The target is the putative bacterial regulatory protein E3J42_01890, or possibly one domain of it, and its binder is a 69-residue minibinder.

Target sequence: MSTELVHVGFGNIVAINKVVAVVLPGSAPIKRMMQAGKSKELLVDLTSGRKPKAVLVMDSGHIVLVAIGPETIAGRLAASRRIEAKKA

Starting binder: QRLAEEFARQLAENGGIVRLELPGGQIMYINAESPRAEELLRQMIEDGDFSPESRRILEAALEAVRRYQ

Predicted starting complex, target first:
């Protein structure tokens, strides 16, 4: 089993193996994705009212907004992969 | 193409994670370990909102992800 939880700020955690993509929120295609997710009640806002810095596209179809940058989240994902490789 | 080979190297080095830089400052990290990564990339390519240059980058990433999986 490779389920690992990653902190995304404000006490929130996300299962690392369920993240499909991490993207910046500012471009028009991503804004449309966020709006579509909101309309379908699949948008999860974990920013605690702060400005979103990254958008996580989840395996379940959920769109998750976080106030941590995409580089930070991707670094945490990559680090968990290295830890798993070392345990081999 | 060379870009797809660079993405393949990133996937090998970073445990299945590739970083895409798109025109306009968009940055994406794709988790090729996810079974839905290919589908997401295909949807982005087909949706038409990305520029031709962005689409080319997404296509190269799709090729690398398909080979990784």
């Amino acid at each position: 089993m490779s389920t690992e939880l990653v902190h995304v700020g404000f006490g929130n955690i996300v299962a690392i193996n369920k993240v499909v993509a991490v993207v910046l929120p500012g471009s028009a295609p991503i804004k449309r994705m966020m709006q579509a997710g909101k309309s379908k009640e699949l948008l999860v806002d974990l920013t605690s009212g702060r400005k979103p810095k990254a958008v996580l596209v989840m395996d379940s179809g959920h769109i998750v907004l976080v106030a941590i940058g995409p580089e930070t989240i991707a670094g945490r994902l990559a680090a968990s992969r290295r830890i798993e490789a070392k345990k081999a | 193409q060379r870009l797809a080979e660079e993405f393949a190297r990133q996937l090998a080095e970073n445990g299945g994670i590739v970083r895409l830089e798109l025109p306009g400052g968009q940055i994406m990290y794709i988790n090729a370990e996810s079974p839905r990564a290919e589908e997401l990339l295909r949807q982005m390519i087909e949706d038409g909102d990305f520029s031709p240059e962005s689409r080319r980058i997404l296509e190269a990433a799709l090729e690398a992800v398909r080979r990784y999986q």

The site centres on the target's strand from V20 to V23, flanked by helices carrying P29 and R32 on one side and A74, L77 and R81 on the other. The binder lays its second strand alongside, with I27, Y29 and N31 forming backbone hydrogen bonds to target L24, V22 and V20. All structures and binding effects described here are predicted by computation, not measured in a laboratory.

Each trial modifies the current lead, initially the starting binder. Substitutions always refer to the binder.

## Trial 1

N14L+I17F+L40V leaves predicted affinity about the same, so the lead stands. On the first strand, F17 keeps target L77 but trades target A78 for R81. In the second helix, the shorter V40 still reaches target V20 and V57, while position 14 remains peripheral. Largely similar nonpolar contacts may explain the tie.

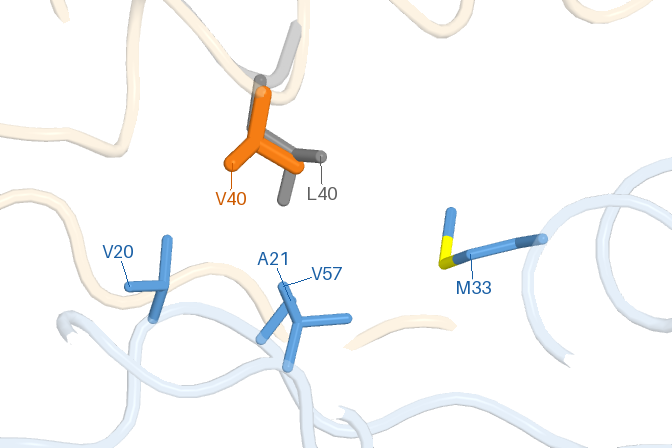
L40V near target V20, A21, M33 and V57, with the old side chain gray, the new one orange and target residues blue. Here and below, any dashes link polar atoms that lie close in one sampled model; some don't hold up in repeat predictions, and the text doesn't count them.

## Trial 2

A8L makes no appreciable difference to the score and is not kept. Neither side chain at this first-helix position has a stable contact with the target, so the extra hydrophobic bulk apparently has nothing to bind.

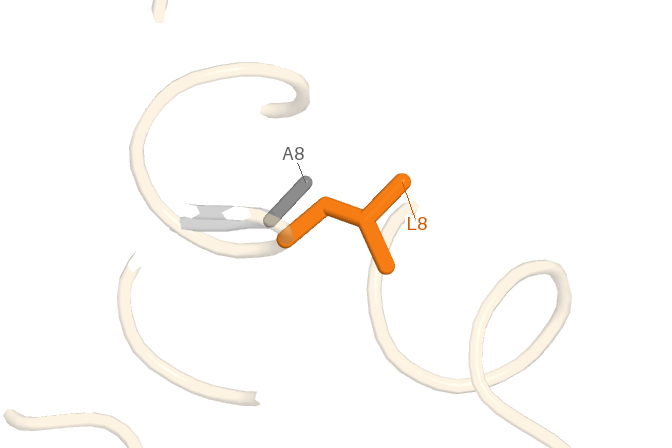
A8L, with no target residue close enough to be drawn.

## Trial 3

With N14Q+A37G+L40V, the modelled interface is about as good as before, and the lead stays. Positions 14 and 37 only graze the target, before and after. V40 keeps target V20 and exchanges target V57 for D59. Small gains and losses nearby may cancel.

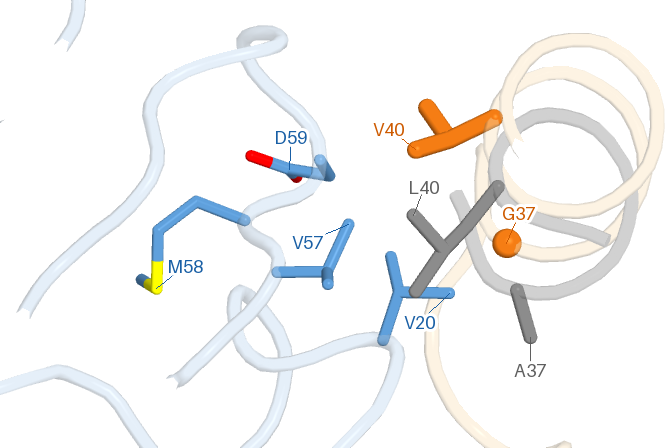
L40V and A37G near target V20, V57 and D59, with the old binder laid onto the new pose.

## Trial 4

I27Y+Y29V+S34Y is expected to reduce affinity and is dropped. Y27 reaches target P70 and E71 but loses its backbone pairing with target L24. V29 keeps its pairing, yet of the ring's contacts with target P70, E71 and A74, only the last survives. Loop residue Y34 adds contacts around target N17 and D59. Weakened strand pairing is a plausible cause, though no substitution is isolated.

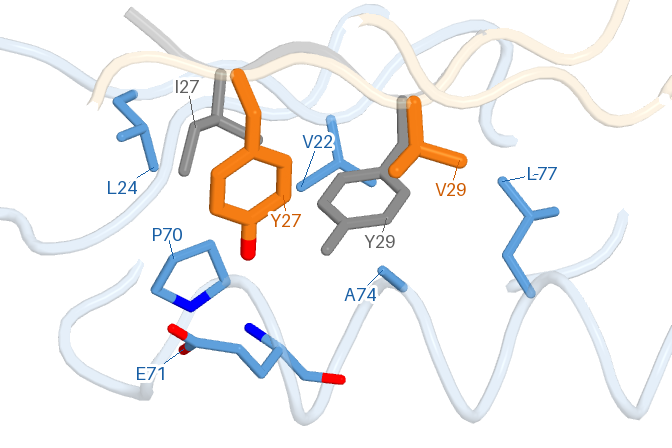
Y29V and I27Y beside target V22, L24, P70, E71 and A74.

## Trial 5

The modelled interface improves with I17V+R36E+F50Y, which becomes the current lead. V17 preserves the packing against target L77 and A78, and loop residue Y50 still rests on target P29. In the second helix, E36 gives up arginine's hydrogen bond to the backbone of target D59 and lies against target V20 and D59. Binder G48 gains a backbone hydrogen bond to target R32.

Placing an acid beside an acid is normally unfavorable, so the gain has no obvious explanation, and no one substitution can take the credit.

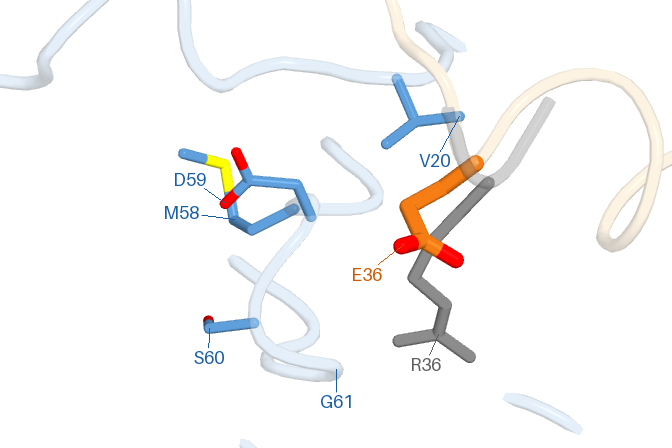
R36E near target V20, D59 and S60.

## Trial 6

M28N is inferior by the score and is set aside. Both side chains touch target V23 from the pairing strand, but a polar amide is probably a poorer partner for valine than methionine is. The bond from binder G48 to target R32 also disappears.

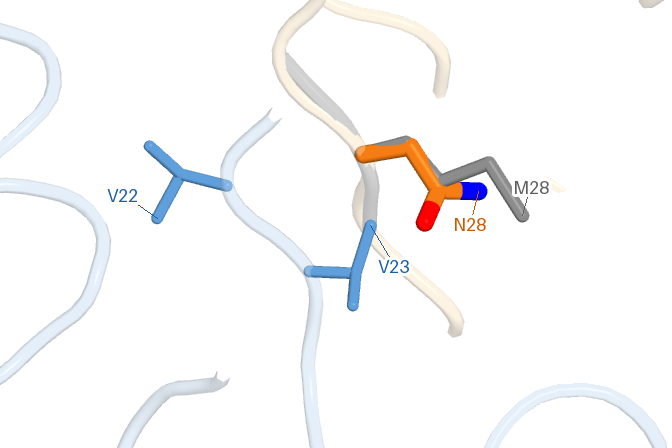
M28N beside target V22 and V23.

## Trial 7

Q26E+E36K+Y50H is expected to reduce affinity sharply, so the lead holds. Strand residue E26 loses glutamine's hydrogen bond to target S27, H50 leaves target P29, and binder G48 releases target R32. K36 bonds to the backbone of target D59, but this seemingly attractive change does not rescue the combination.

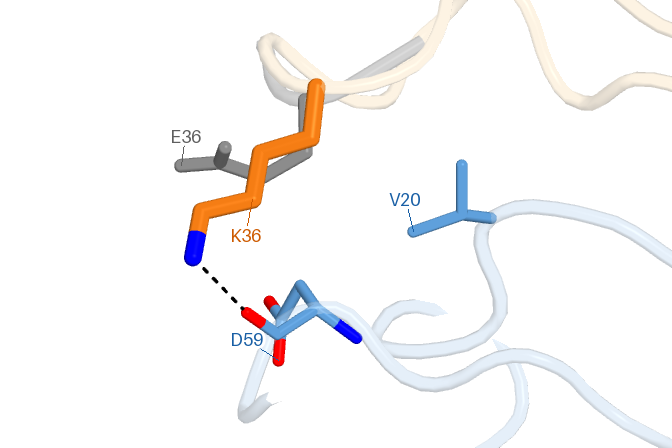
E36K beside target V20 and D59.

## Trial 8

E33S+D49S+Y50Q scores level with the lead and is not adopted. Among these loop residues, S33 hydrogen-bonds to target R81, S49 replaces a salt bridge to target R32 with a hydrogen bond, and Q50 only brushes target P29. Binder M44 now packs against target P29 and I30, perhaps compensating for the missing ring.

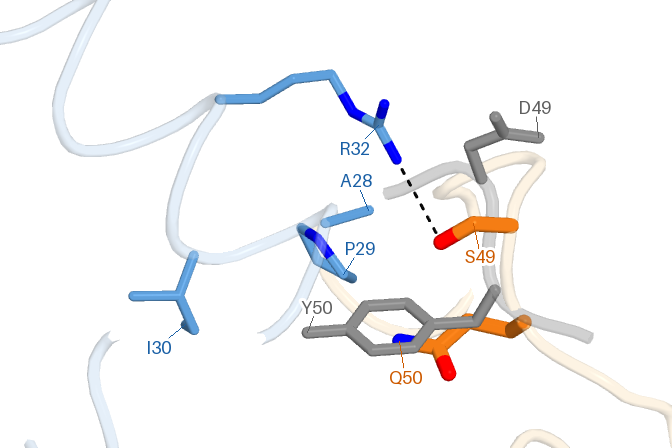
D49S and Y50Q near target P29, I30 and R32.

## Trial 9

The modelled interface deteriorates with I27L+M28A+Y50F, and the lead is retained. L27 preserves the backbone pairing and F50 still covers target P29, but A28 scarcely reaches target V23. That lost packing is a likely contributor, although the bond from binder G48 to target R32 goes too.

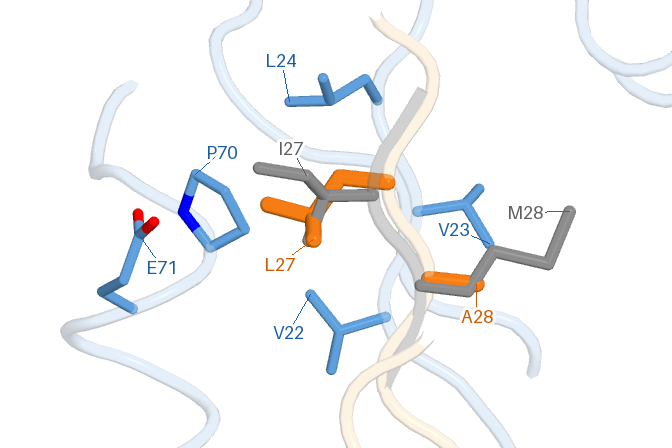
I27L and M28A near target V22, V23, L24 and P70.

## Trial 10

E33A is expected to enhance affinity and is carried forward as the current lead. Alanine touches target R81, as glutamate did, while its neighbors gain contacts. Binder G15 makes a backbone hydrogen bond to target R81, binder V17 packs against the same arginine, and binder N14 bonds to target R82. A small side chain may let this region settle against the target helix, outweighing the lost charge attraction.

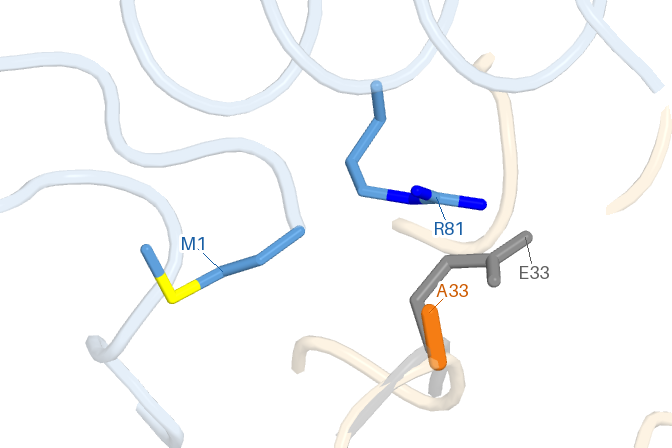
E33A near target M1 and R81.

## Trial 11

A33R+G48P+S54A proves inferior by the score and is discarded. R33 moves from target R81 to A85, and the contacts just gained by binder N14, G15 and V17 vanish, possibly through crowding or charge repulsion. P48 loses glycine's bond to target R32. Position 54, in the third helix, stays away from the interface.

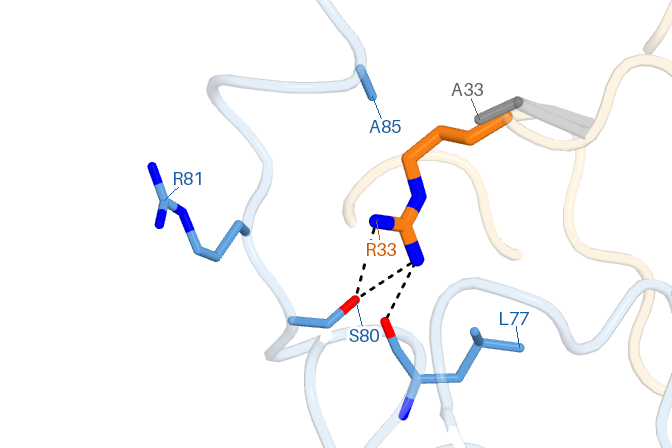
A33R near target L77, R81 and A85.

## Trial 12

Predicted affinity falls with S34N, so serine stays. Asparagine keeps the contact with target V20 and adds hydrogen bonds to target D59 and the backbone of target N17, while binder V17 loses target R81. The contacts do not clearly explain the decline, a reminder that extra hydrogen bonds need not improve a design.

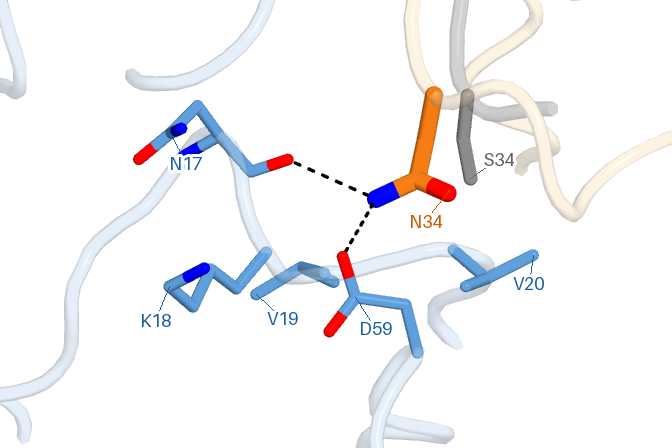
S34N among target N17, V20 and D59.

## Trial 13

A33M is expected to reduce affinity and is not retained. Methionine still packs against target R81, but the backbone bonds from binder G15 to target R81 and from binder G48 to target R32 are lost. Since methionine is uncharged, alanine's advantage probably reflects size rather than charge alone.

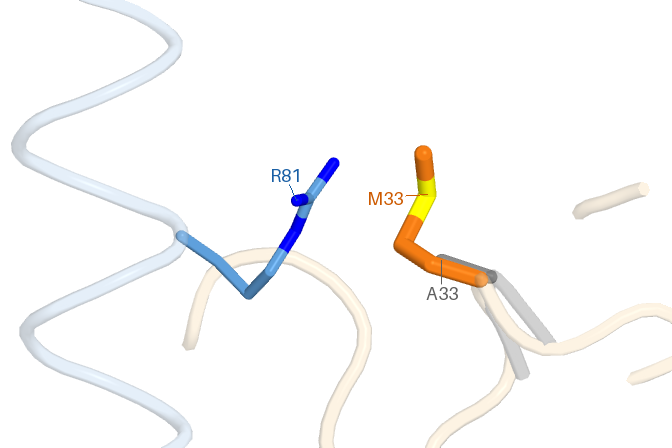
A33M beside target R81.

## Trial 14

With R2T+G15D+G48P, the modelled interface deteriorates and the lead is unchanged. Position 2 is off the interface. Loop residue D15 keeps its backbone bond and packs against target R81 and R82, but binder N14 and V17 lose their contacts with those arginines. P48 again forfeits the bond to target R32. Replacing either flexible glycine could strain the backbone.

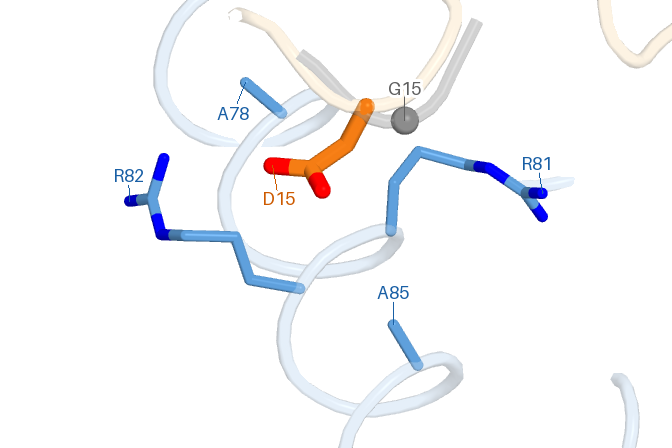
G15D near target A78, R81 and R82.

## Trial 15

N31L is far inferior by the score and is dropped. Leucine keeps the backbone pairing with target V20 and touches target I16, V19, V22 and L77, but cannot make asparagine's side-chain hydrogen bond to the backbone of target V19. Binder V17 also loses target L77 and A78. The amide appears to be an anchor that hydrophobic contact cannot replace.

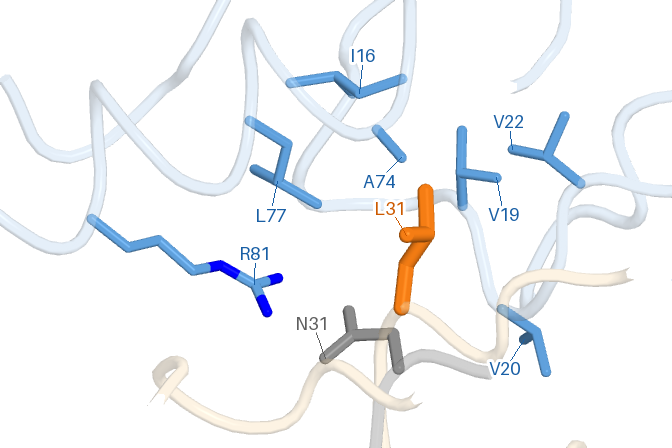
N31L among target I16, V19, V20, V22 and L77.

## Trial 16

M28I leaves predicted affinity essentially unchanged, and methionine remains. Isoleucine packs against target V23 just as methionine does. Alongside the asparagine and alanine variants, this suggests that the position needs a reasonably large nonpolar side chain.

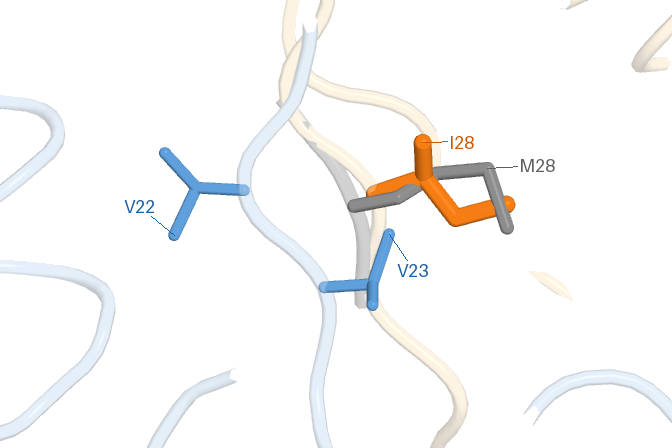
M28I beside target V22 and V23.

## Trial 17

On its own, Q26E ties with the lead by the score and is not kept. Glutamate maintains the hydrogen bond to target S27, although binder I27 loses its backbone pairing with target L24. The large decline in trial 7 therefore probably involved the other substitutions, though the lead has changed since.

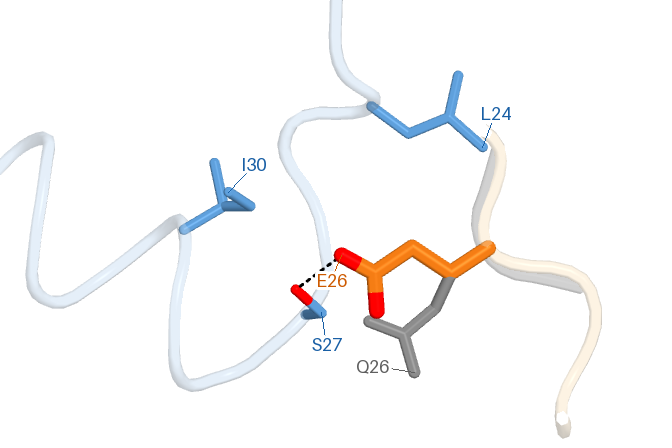
Q26E near target L24, S27 and I30.

## Trial 18

I30R is expected to reduce affinity greatly and is set aside. The original isoleucine only grazes target V20 and A21, yet with arginine no reliable binding arrangement is predicted. Its contacts cannot be interpreted, but a long, charged side chain may disrupt the binder's own packing or the strand's seating.

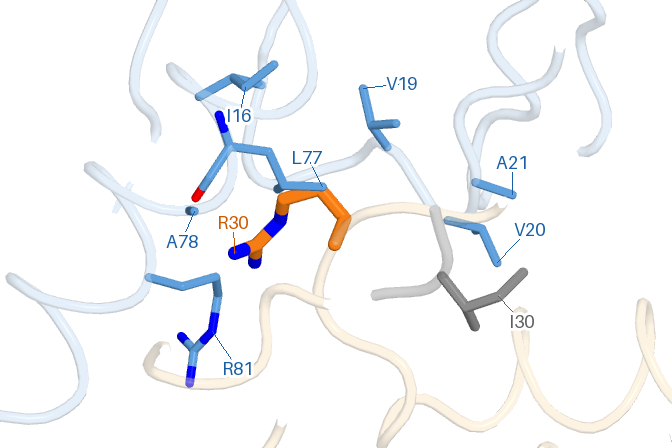
I30R near target V19, V20, A21 and L77, with the variant laid onto the earlier design's pose.

## What the target favors

The best design is the lead from trial 10, carrying I17V+E33A+R36E+F50Y. It is far superior to the start by the score, and its interface is predicted with confidence.

Final binder: QRLAEEFARQLAENGGVVRLELPGGQIMYINAASPEAEELLRQMIEDGDYSPESRRILEAALEAVRRYQ

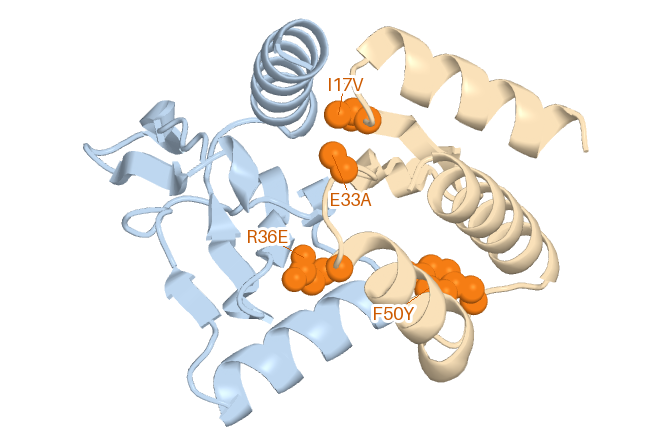
The final complex, with the target pale blue, the binder pale orange and side chains that differ from the start as orange spheres.

The predictions favor a binder strand paired with target V20, V22 and L24. Along it, they favor asparagine at 31 to bond with the backbone of target V19, methionine or isoleucine at 28 against target V23, and the native isoleucine at 30. Binder I27 and Y29 also carry the interface, although they were changed only in combinations.

Near target L77, A78 and R81, the best model has a compact nonpolar residue at binder position 17 and a small one at 33. Binder S34 and L40 cover target V20, while binder G48 and Y50 meet target R32 and P29. The separate value of V17, E36 and Y50 remains unresolved.

The predictions argue against leucine at binder position 31, arginine at 30, asparagine at 28 or 34, long side chains at 33 and, less certainly, proline at 48. Overall, they favor preserving strand pairing and close fit over simply adding contacts or opposite charges.